The target is UPF0473 protein GXX53_01210 from a Tissierellia bacterium, or possibly one domain of it.

Target sequence: MRDKIVLLDEMGNEVEFEVVMKFGLDDSDYAVLLPVDDLENEMFLRFEIDENGKPILVPLDEYDKEYEVVKETYEEFKRERLQ

Starting minibinder sequence: KVREYNDSNTIRAIGQEIEEDDGILTIIRDLLYINEDGEESYYTVKIIIYKDGNKLLAEAEIIAQDDEVSEEDYYNVEFLIQLIEFILVRQFKQ

The two are predicted to dock like this:
């Protein structure tokens, strides 16, 4: 099972998101978030601590090597689960 | 060295108030959290969305919660609130 986030839109309709994967790689922690109604729009986030010591989630830049490493890690986990 | 985390929890918005003043968006959300054992707890979160230079940022604070919530549930709620902050920032991006 996966973490599920259900929010409300402006009309009061439920909008659902899933955290499809959470993992650590080296010294960093990452999350993959997916809108349930858009299964091809995964969002890749890095866990960070801001300048005030507050934890935040920062989207990865798709042009960085880190993005490709995190995306490939997720794709590999998907392949292992789909068999 | 991949360390996978396999928690499975639900957080659901059950009510909200939204105010906008001087470019600062303030959202008060009532949240229902359901842990892996099916135990429910309620939280009220104040989320402020604002611009800092070129960036749109969010800050969240739990302003009310059920009595006697476990430390584990509280930490999981804090994590899920950070995801909610990110989702909201993305929705209000121009």
């Amino acid at each position: 099972m996966r973490d599920k986030i259900v929010l409300l839109d402006e009309m009061g309709n439920e909008v659902e998101f899933e955290v499809v994967m959470k993992f650590g790689l080296d010294d960093s922690d990452y999350a993959v978030l997916l809108p349930v109604d858009d299964l091809e729009n995964e969002m890749f986030l890095r866990f960070e601590i801001d300048e005030n010591g507050k934890p935040i989630l920062v989207p990865l830049d798709e042009y960085d090597k880190e993005y490709e490493v995190v995306k490939e890690t997720y794709e590999e986990f998907k392949r292992e689960r789909l068999q | 060295k991949v360390r996978e985390y396999n928690d499975s929890n639900t957080i659901r918005a059950i009510g909200q108030e939204i105010e906008e003043d001087d470019g600062i968006l303030t959202i008060i959300r009532d949240l229902l959290y359901i842990n892996e054992d099916g135990e429910e707890s309620y939280y009220t979160v104040k989320i402020i969305i604002y611009k800092d230079g070129n960036k749109l940022l969010a800050e969240a604070e739990i302003i009310a919660q059920d009595d006697e919530v476990s430390e584990e549930d509280y930490y999981n709620v804090e994590f899920l609130i950070q995801l909610i902050e990110f989702i909201l920032v993305r929705q209000f991006k121009q």

All structures and changes in binding described here are computational predictions, with no measurement to confirm them.

## Candidate 1: S8Q and R12W

Together, S8Q and R12W are predicted to be damaging, so the starting sequence remains the working design. In the binder's N-terminal loop, Ser8 rests against target Met1 and hydrogen-bonds to the backbone of target Arg2. On the binder's first strand, Arg12 lies against target Val6 and forms a salt bridge with target Glu14. Tryptophan cannot supply that charge pairing, but the mutant cannot be placed reliably on the target, and either mutation could be responsible.

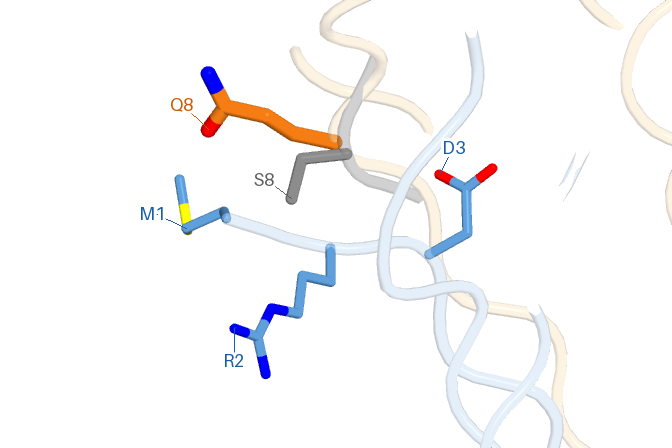
S8Q near target Met1, Arg2 and Asp3, with the old side chain gray, the new one orange and target residues blue. The close-ups each come from a single predicted structure, whose polar contacts are dashed; a bond that most other predictions lack is treated as absent in the text.

## Candidate 2: R3V

R3V is predicted to be tolerated, but brings no gain and is not kept. Binder Arg3 hydrogen-bonds with the target backbone at Gly24 and Asp26 and forms a salt bridge with target Asp29. The short, uncharged valine only grazes target Lys22, Phe23 and Gly24. Arginine's polar contacts may therefore contribute little overall, as often happens where water competes for the same groups.

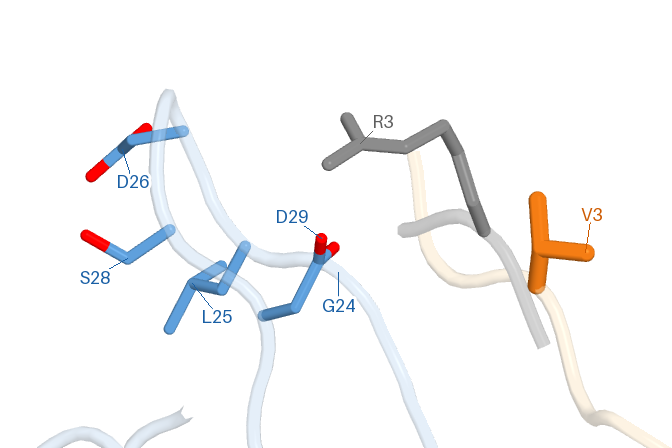
R3V beside target Gly24, Asp26 and Asp29.

## Candidate 3: D7S

With D7S, the modelled interface improves. Asp7, in the binder's loop, makes only glancing contact with the target. Serine hydrogen-bonds to target Asp3 and Lys22, and its backbone pairs with that of Asp3. A small neutral hydroxyl probably suits a site between opposite charges better than a carboxylate, which target Asp3 would repel. D7S enters the working design.

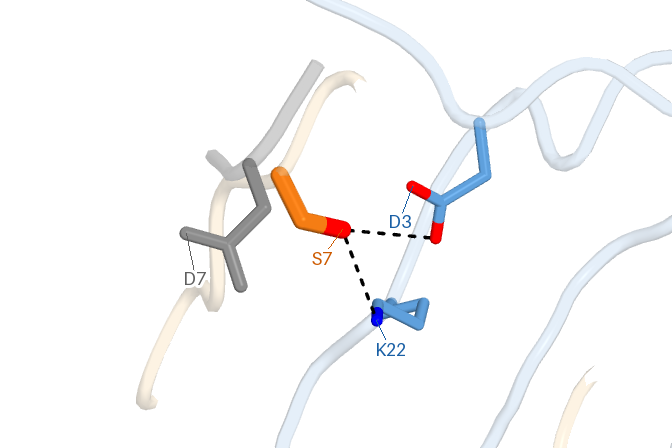
D7S with target Asp3 and Lys22.

## Candidate 4: Q82E

Q82E leaves the modelled interface essentially unchanged and is set aside. On the binder's helix, Gln82 lies against target Ile56 and Leu57. Glutamate keeps the Leu57 contact and trades the other for a salt bridge with target Lys54. The cost of stripping water from the charged groups may offset their attraction.

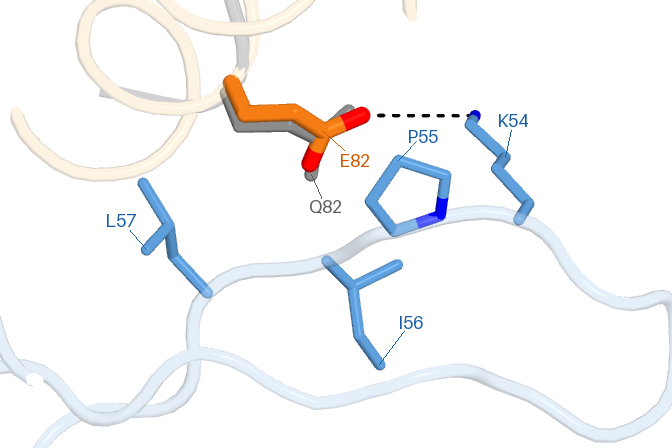
Q82E alongside target Lys54, Ile56 and Leu57.

## Candidate 5: S7G and L83M

When S7G is combined with L83M, the modelled interface deteriorates, and neither is retained. Glycine makes backbone hydrogen bonds to target Arg2 and Asp3, but lacks the hydroxyl that reaches target Asp3 and Lys22. In the helix, Met83 keeps leucine's contacts with target Ile5, Leu33 and Leu57 and adds Val19. The lost hydroxyl and a looser loop are plausible causes, although the longer methionine could also disturb the fit.

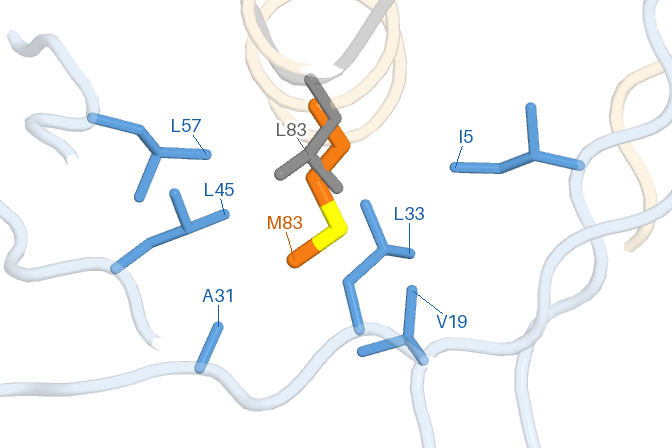
L83M among target Ile5, Val19, Leu33 and Leu57.

## Candidate 6: I11T and R12F

The pair I11T and R12F is predicted to be severely damaging and is discarded. Binder Ile11 pairs its backbone with target Lys4 and Val6 while its side chain meets target Ile5. Threonine offers less nonpolar surface there, and phenylalanine cannot replace the salt bridge from Arg12 to target Glu14. Both mutations could weaken the strand's attachment, but no dependable bound structure emerges to show how.

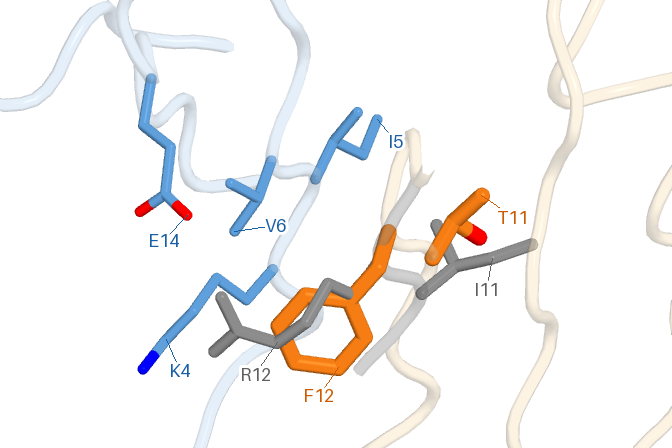
I11T and R12F with target Lys4, Ile5, Val6 and Glu14.

## Candidate 7: Y5W and S7T

Y5W with S7T is predicted to be tolerated, without earning a place in the working design. Like Tyr5, tryptophan pairs its backbone with target Lys22 and contacts target Lys22, Phe23 and Asp29. It gains target Phe47 but gives up the Gly24 contact and the hydrogen bond to Asp29. Threonine reproduces serine's hydrogen bonds, so the loop's main chemistry, a ring at position 5 and a hydroxyl at 7, appears preserved.

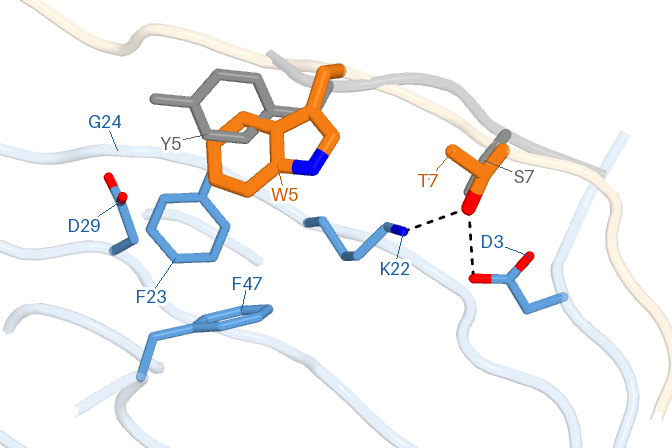
Y5W and S7T near target Asp3, Lys22, Phe23, Asp29 and Phe47.

## Candidate 8: V2M and F79K

V2M and F79K together make little predicted difference and are not adopted. In the loop, Met2 retains valine's contacts with target Phe23 and Thr73 and extends to Met21 and Leu25. In the helix, Phe79 touches target Lys22, Phe47 and Leu57, whereas lysine meets only target Pro55. A gain at one site may cancel a loss at the other, or both may matter little.

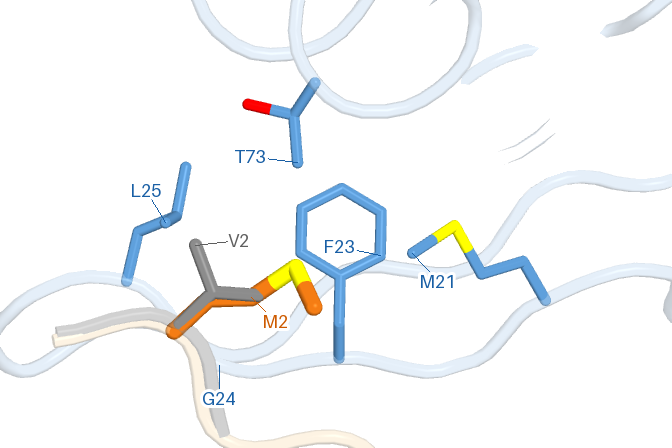
V2M among target Met21, Phe23, Leu25 and Thr73.

## Candidate 9: S8Y

S8Y causes the modelled interface to deteriorate, so serine stays. Tyrosine still leans on target Met1, and its backbone gains a hydrogen bond to target Asp3. However, neighbouring binder Ser7 loses its backbone pairing with that same aspartate. The bulky ring may shift the loop into a less favorable arrangement.

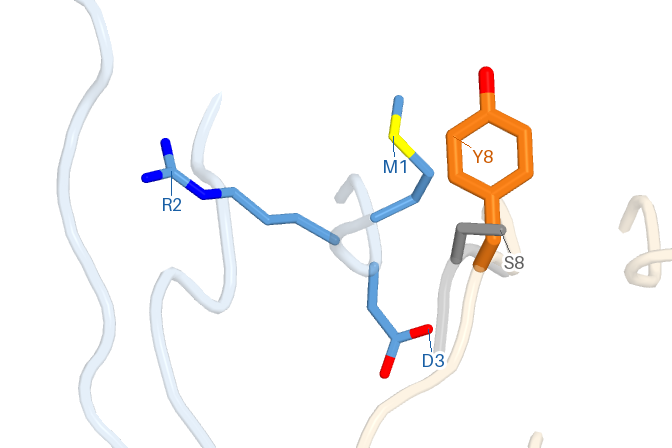
S8Y beside target Met1, Arg2 and Asp3.

## Candidate 10: E4M

The mutation E4M is predicted to be neutral and is left out. Binder Glu4 sits against Phe77 on a target helix, and methionine keeps that contact while also reaching target Met21. This loop position apparently neither depends on a negative charge nor benefits much from extra hydrophobic contact.

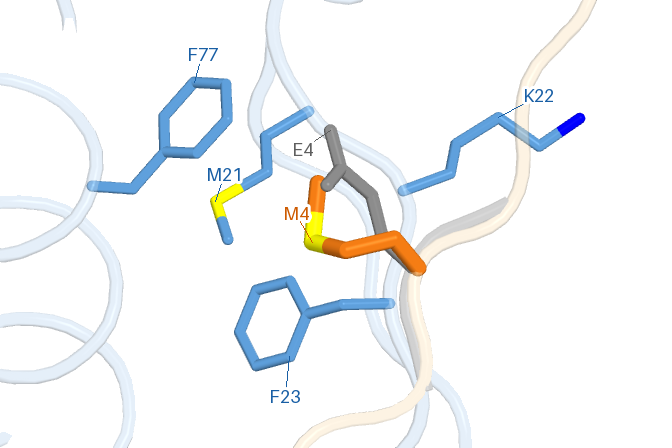
E4M near target Met21 and Phe77.

## Candidate 11: E4P

With E4P, the modelled interface deteriorates sharply, and Glu4 remains. Proline still touches target Phe77, so its own contacts do not explain the result. Elsewhere, binder Tyr5 loses contact with target Gly24, and binder Phe86 with target Leu33. Since methionine is tolerated here, the likely problem is proline's constrained backbone, placed between binder residues 3 and 5, which both hydrogen-bond to the target's main chain.

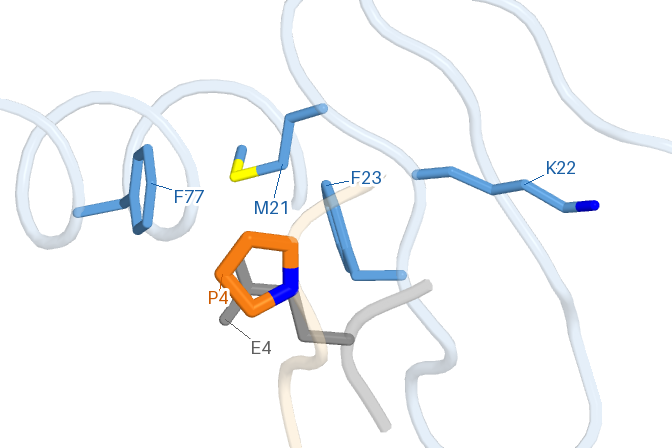
E4P with target Met21, Lys22, Phe23 and Phe77.

## Candidate 12: S7D and R12Y

Combining S7D with R12Y is predicted to be highly damaging, and both are dropped. Asp7 forms a salt bridge with target Lys22, but replaces serine's hydrogen bonds to target Asp3 with a close approach of like charges. Tyr12 maintains contact with target Val6 and loses the salt bridge to target Glu14. Reversing the favorable D7S probably accounts for some of the decline, and removing arginine may add to it.

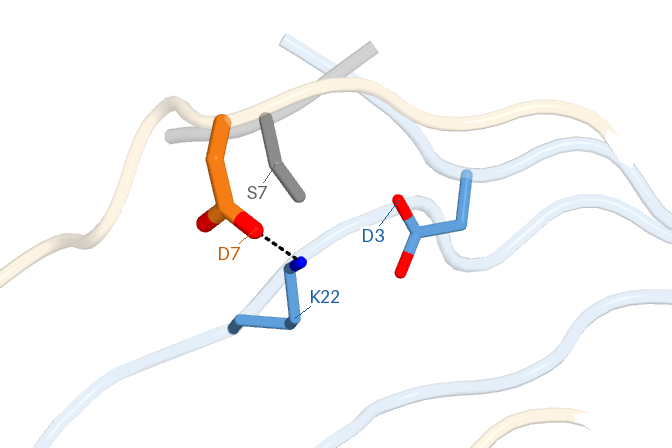
S7D with target Asp3 and Lys22.

## Candidate 13: R3L and Q82Y

R3L and Q82Y bring a large deterioration in the modelled interface and are rejected. Leucine cannot make the side-chain bonds from Arg3 to target Asp26 and Asp29, while tyrosine puts a large ring where Gln82 meets target Ile56 and Leu57. The tolerance of R3V casts some suspicion on Q82Y. Still, leucine differs from valine, and the mutant's placement is too uncertain to settle the cause.

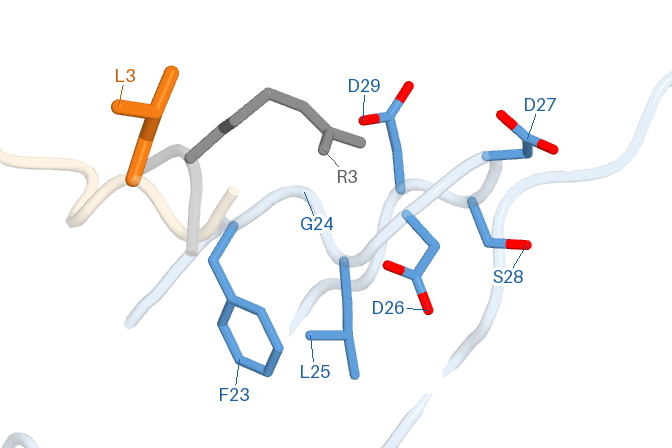
R3L beside target Gly24, Asp26 and Asp29.

## Candidate 14: F79M and I87V

The helix mutations F79M and I87V are predicted to be damaging together and are not carried forward. Met79 keeps contact with target Phe47 and Leu57 but exchanges Lys22 for Pro55. Val87 still reaches target Leu7 and Phe17, but falls short of Leu33, which binder Phe86 also ceases to touch. Poorer filling of this hydrophobic surface is a reasonable explanation, though each mutation's share is unknown.

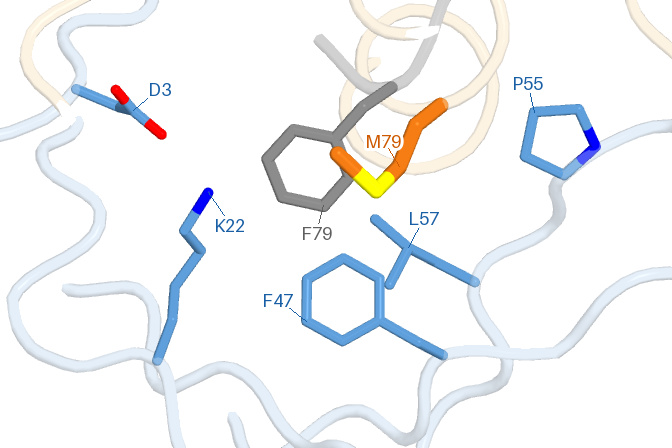
F79M among target Lys22, Phe47, Pro55 and Leu57.

## Candidate 15: Y75M and L80K

After Y75M and L80K, the modelled interface deteriorates, leaving the working design as it is. Neither tyrosine nor methionine at helix position 75 touches the target consistently. Lys80 exchanges leucine's contact with target Ile5 for a salt bridge with target Asp3, while binder Ser7 loses its backbone pairing with Asp3. The new charge pair may be poor compensation for those losses.

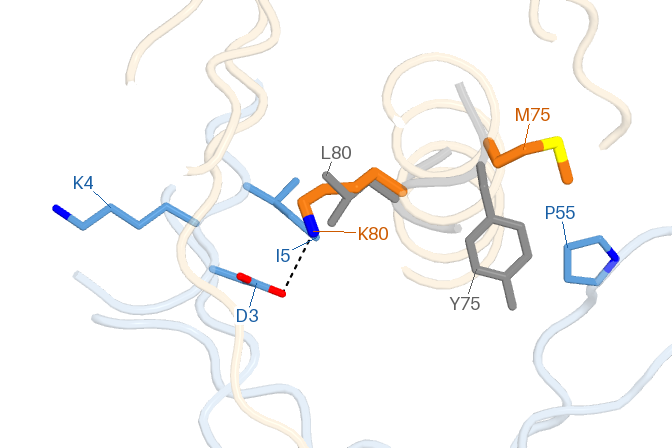
L80K and Y75M with target Asp3, Ile5 and Pro55.

## Candidate 16: Y75F and Q82E

Y75F with Q82E is predicted to be advantageous, and both join the working design. Whereas Tyr75 has no stable contact, phenylalanine settles against target Ile49 and Pro55, and binder Glu78 and Phe79 also gain contact with Pro55. Glu82 keeps glutamine's contact with target Leu57 but not Ile56.

Because Q82E alone is neutral in the same background, Y75F probably drives the gain, perhaps with help from its partner. Removing the hydroxyl may let the ring approach a nonpolar patch without burying a polar group.

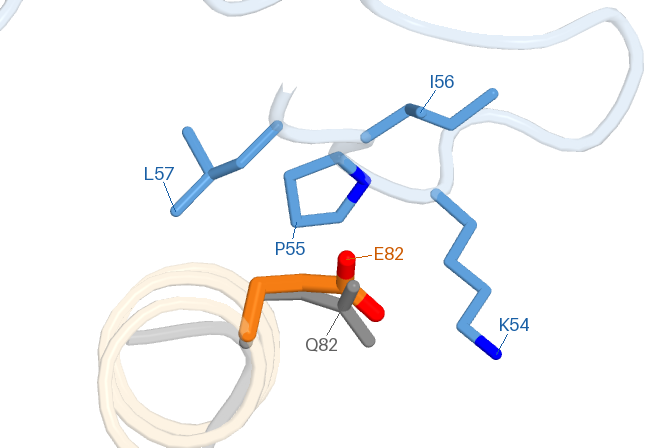
Q82E near target Lys54, Pro55, Ile56 and Leu57.

## Candidate 17: L83A and F86V

With L83A and F86V, the modelled interface improves, and the pair is kept. Ala83 only skims target Ile5, Leu33 and Leu57, which leucine contacts directly. Val86 retains phenylalanine's contacts with target Leu45 and Pro59 but loses Met43. These reduced contacts do not themselves explain the gain.

Smaller side chains may let the helix seat differently. Consistent with that, binder Arg90 gains a hydrogen bond to the backbone of target Glu42. In the loop, Ser7 also switches its backbone pairing from target Asp3 to Arg2.

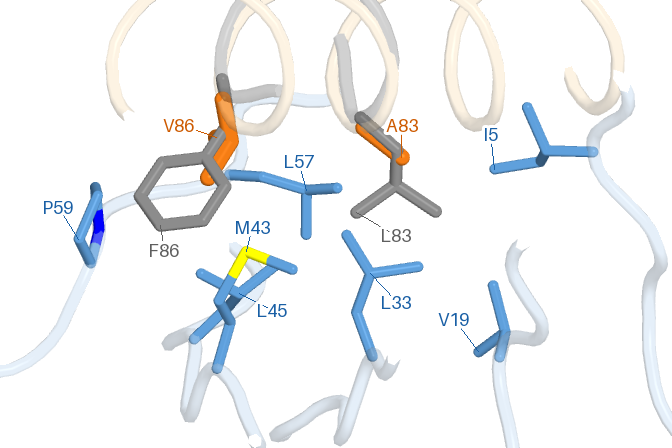
L83A and F86V with target Ile5, Leu33, Met43, Leu45, Leu57 and Pro59.

## Candidate 18: D52E

D52E is predicted to be tolerated, with no benefit, and is not taken up. Position 52 lies on the binder's third strand, where neither aspartate nor glutamate makes lasting contact with the target. Binder Glu78 gains a contact with target Lys54, to no evident effect.

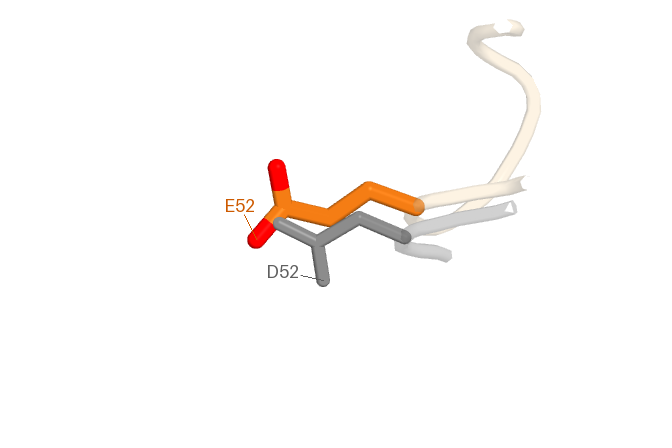
D52E, with no target residue close enough to be drawn.

## The final design

The best design is candidate 17, which carries D7S, Y75F, Q82E, L83A and F86V. Its interface is modelled with confidence and is predicted to be far better than the starting one.

Final sequence: KVREYNSSNTIRAIGQEIEEDDGILTIIRDLLYINEDGEESYYTVKIIIYKDGNKLLAEAEIIAQDDEVSEEDYFNVEFLIEAIEVILVRQFKQ

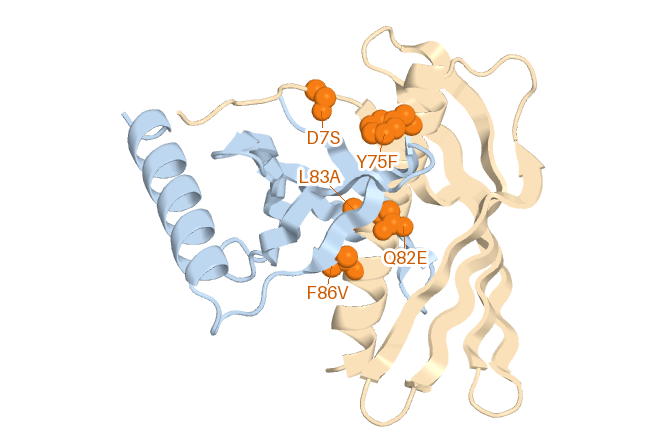
The final complex, with the target pale blue, the binder pale orange and the side chains that differ from the start as orange spheres.

## What this target wants

The predictions favor a binder that engages through a loop, a strand and a helix. In the loop, they favor a small hydroxyl side chain at position 7, bonding to target Asp3 and Lys22. Position 5 holds an aromatic ring against target Lys22 and Phe23, and serine is preferred to tyrosine at 8. Positions 2 to 4 accept some substitutions without gain.

Binder residues 9, 11 and 13 pair their backbones with target Lys4 and Val6. Hydrophobic Ile11 and positively charged Arg12, which reaches target Glu14, look worth preserving. Every candidate with an aromatic residue at 12 fares worse, although each carries a second mutation.

On the helix, the favored face is largely nonpolar: Phe75 against target Ile49 and Pro55, Phe79 against target Phe47 and Leu57, and Leu80, Ile84 and Ile87 across target Ile5, Leu7, Phe17 and Leu33. Glu82 and Arg90 add hydrogen bonds to the target backbone in the final model. More bulk is not always preferred, since alanine at 83 and valine at 86 together outperform the larger originals.

The predictions argue most directly against proline at 4, aspartate at 7 and tyrosine at 8. With less certainty, because the evidence comes from paired mutations, they also discourage glycine at 7, lysine at 80, tyrosine at 82, methionine at 83, and combining methionine at 79 with valine at 87.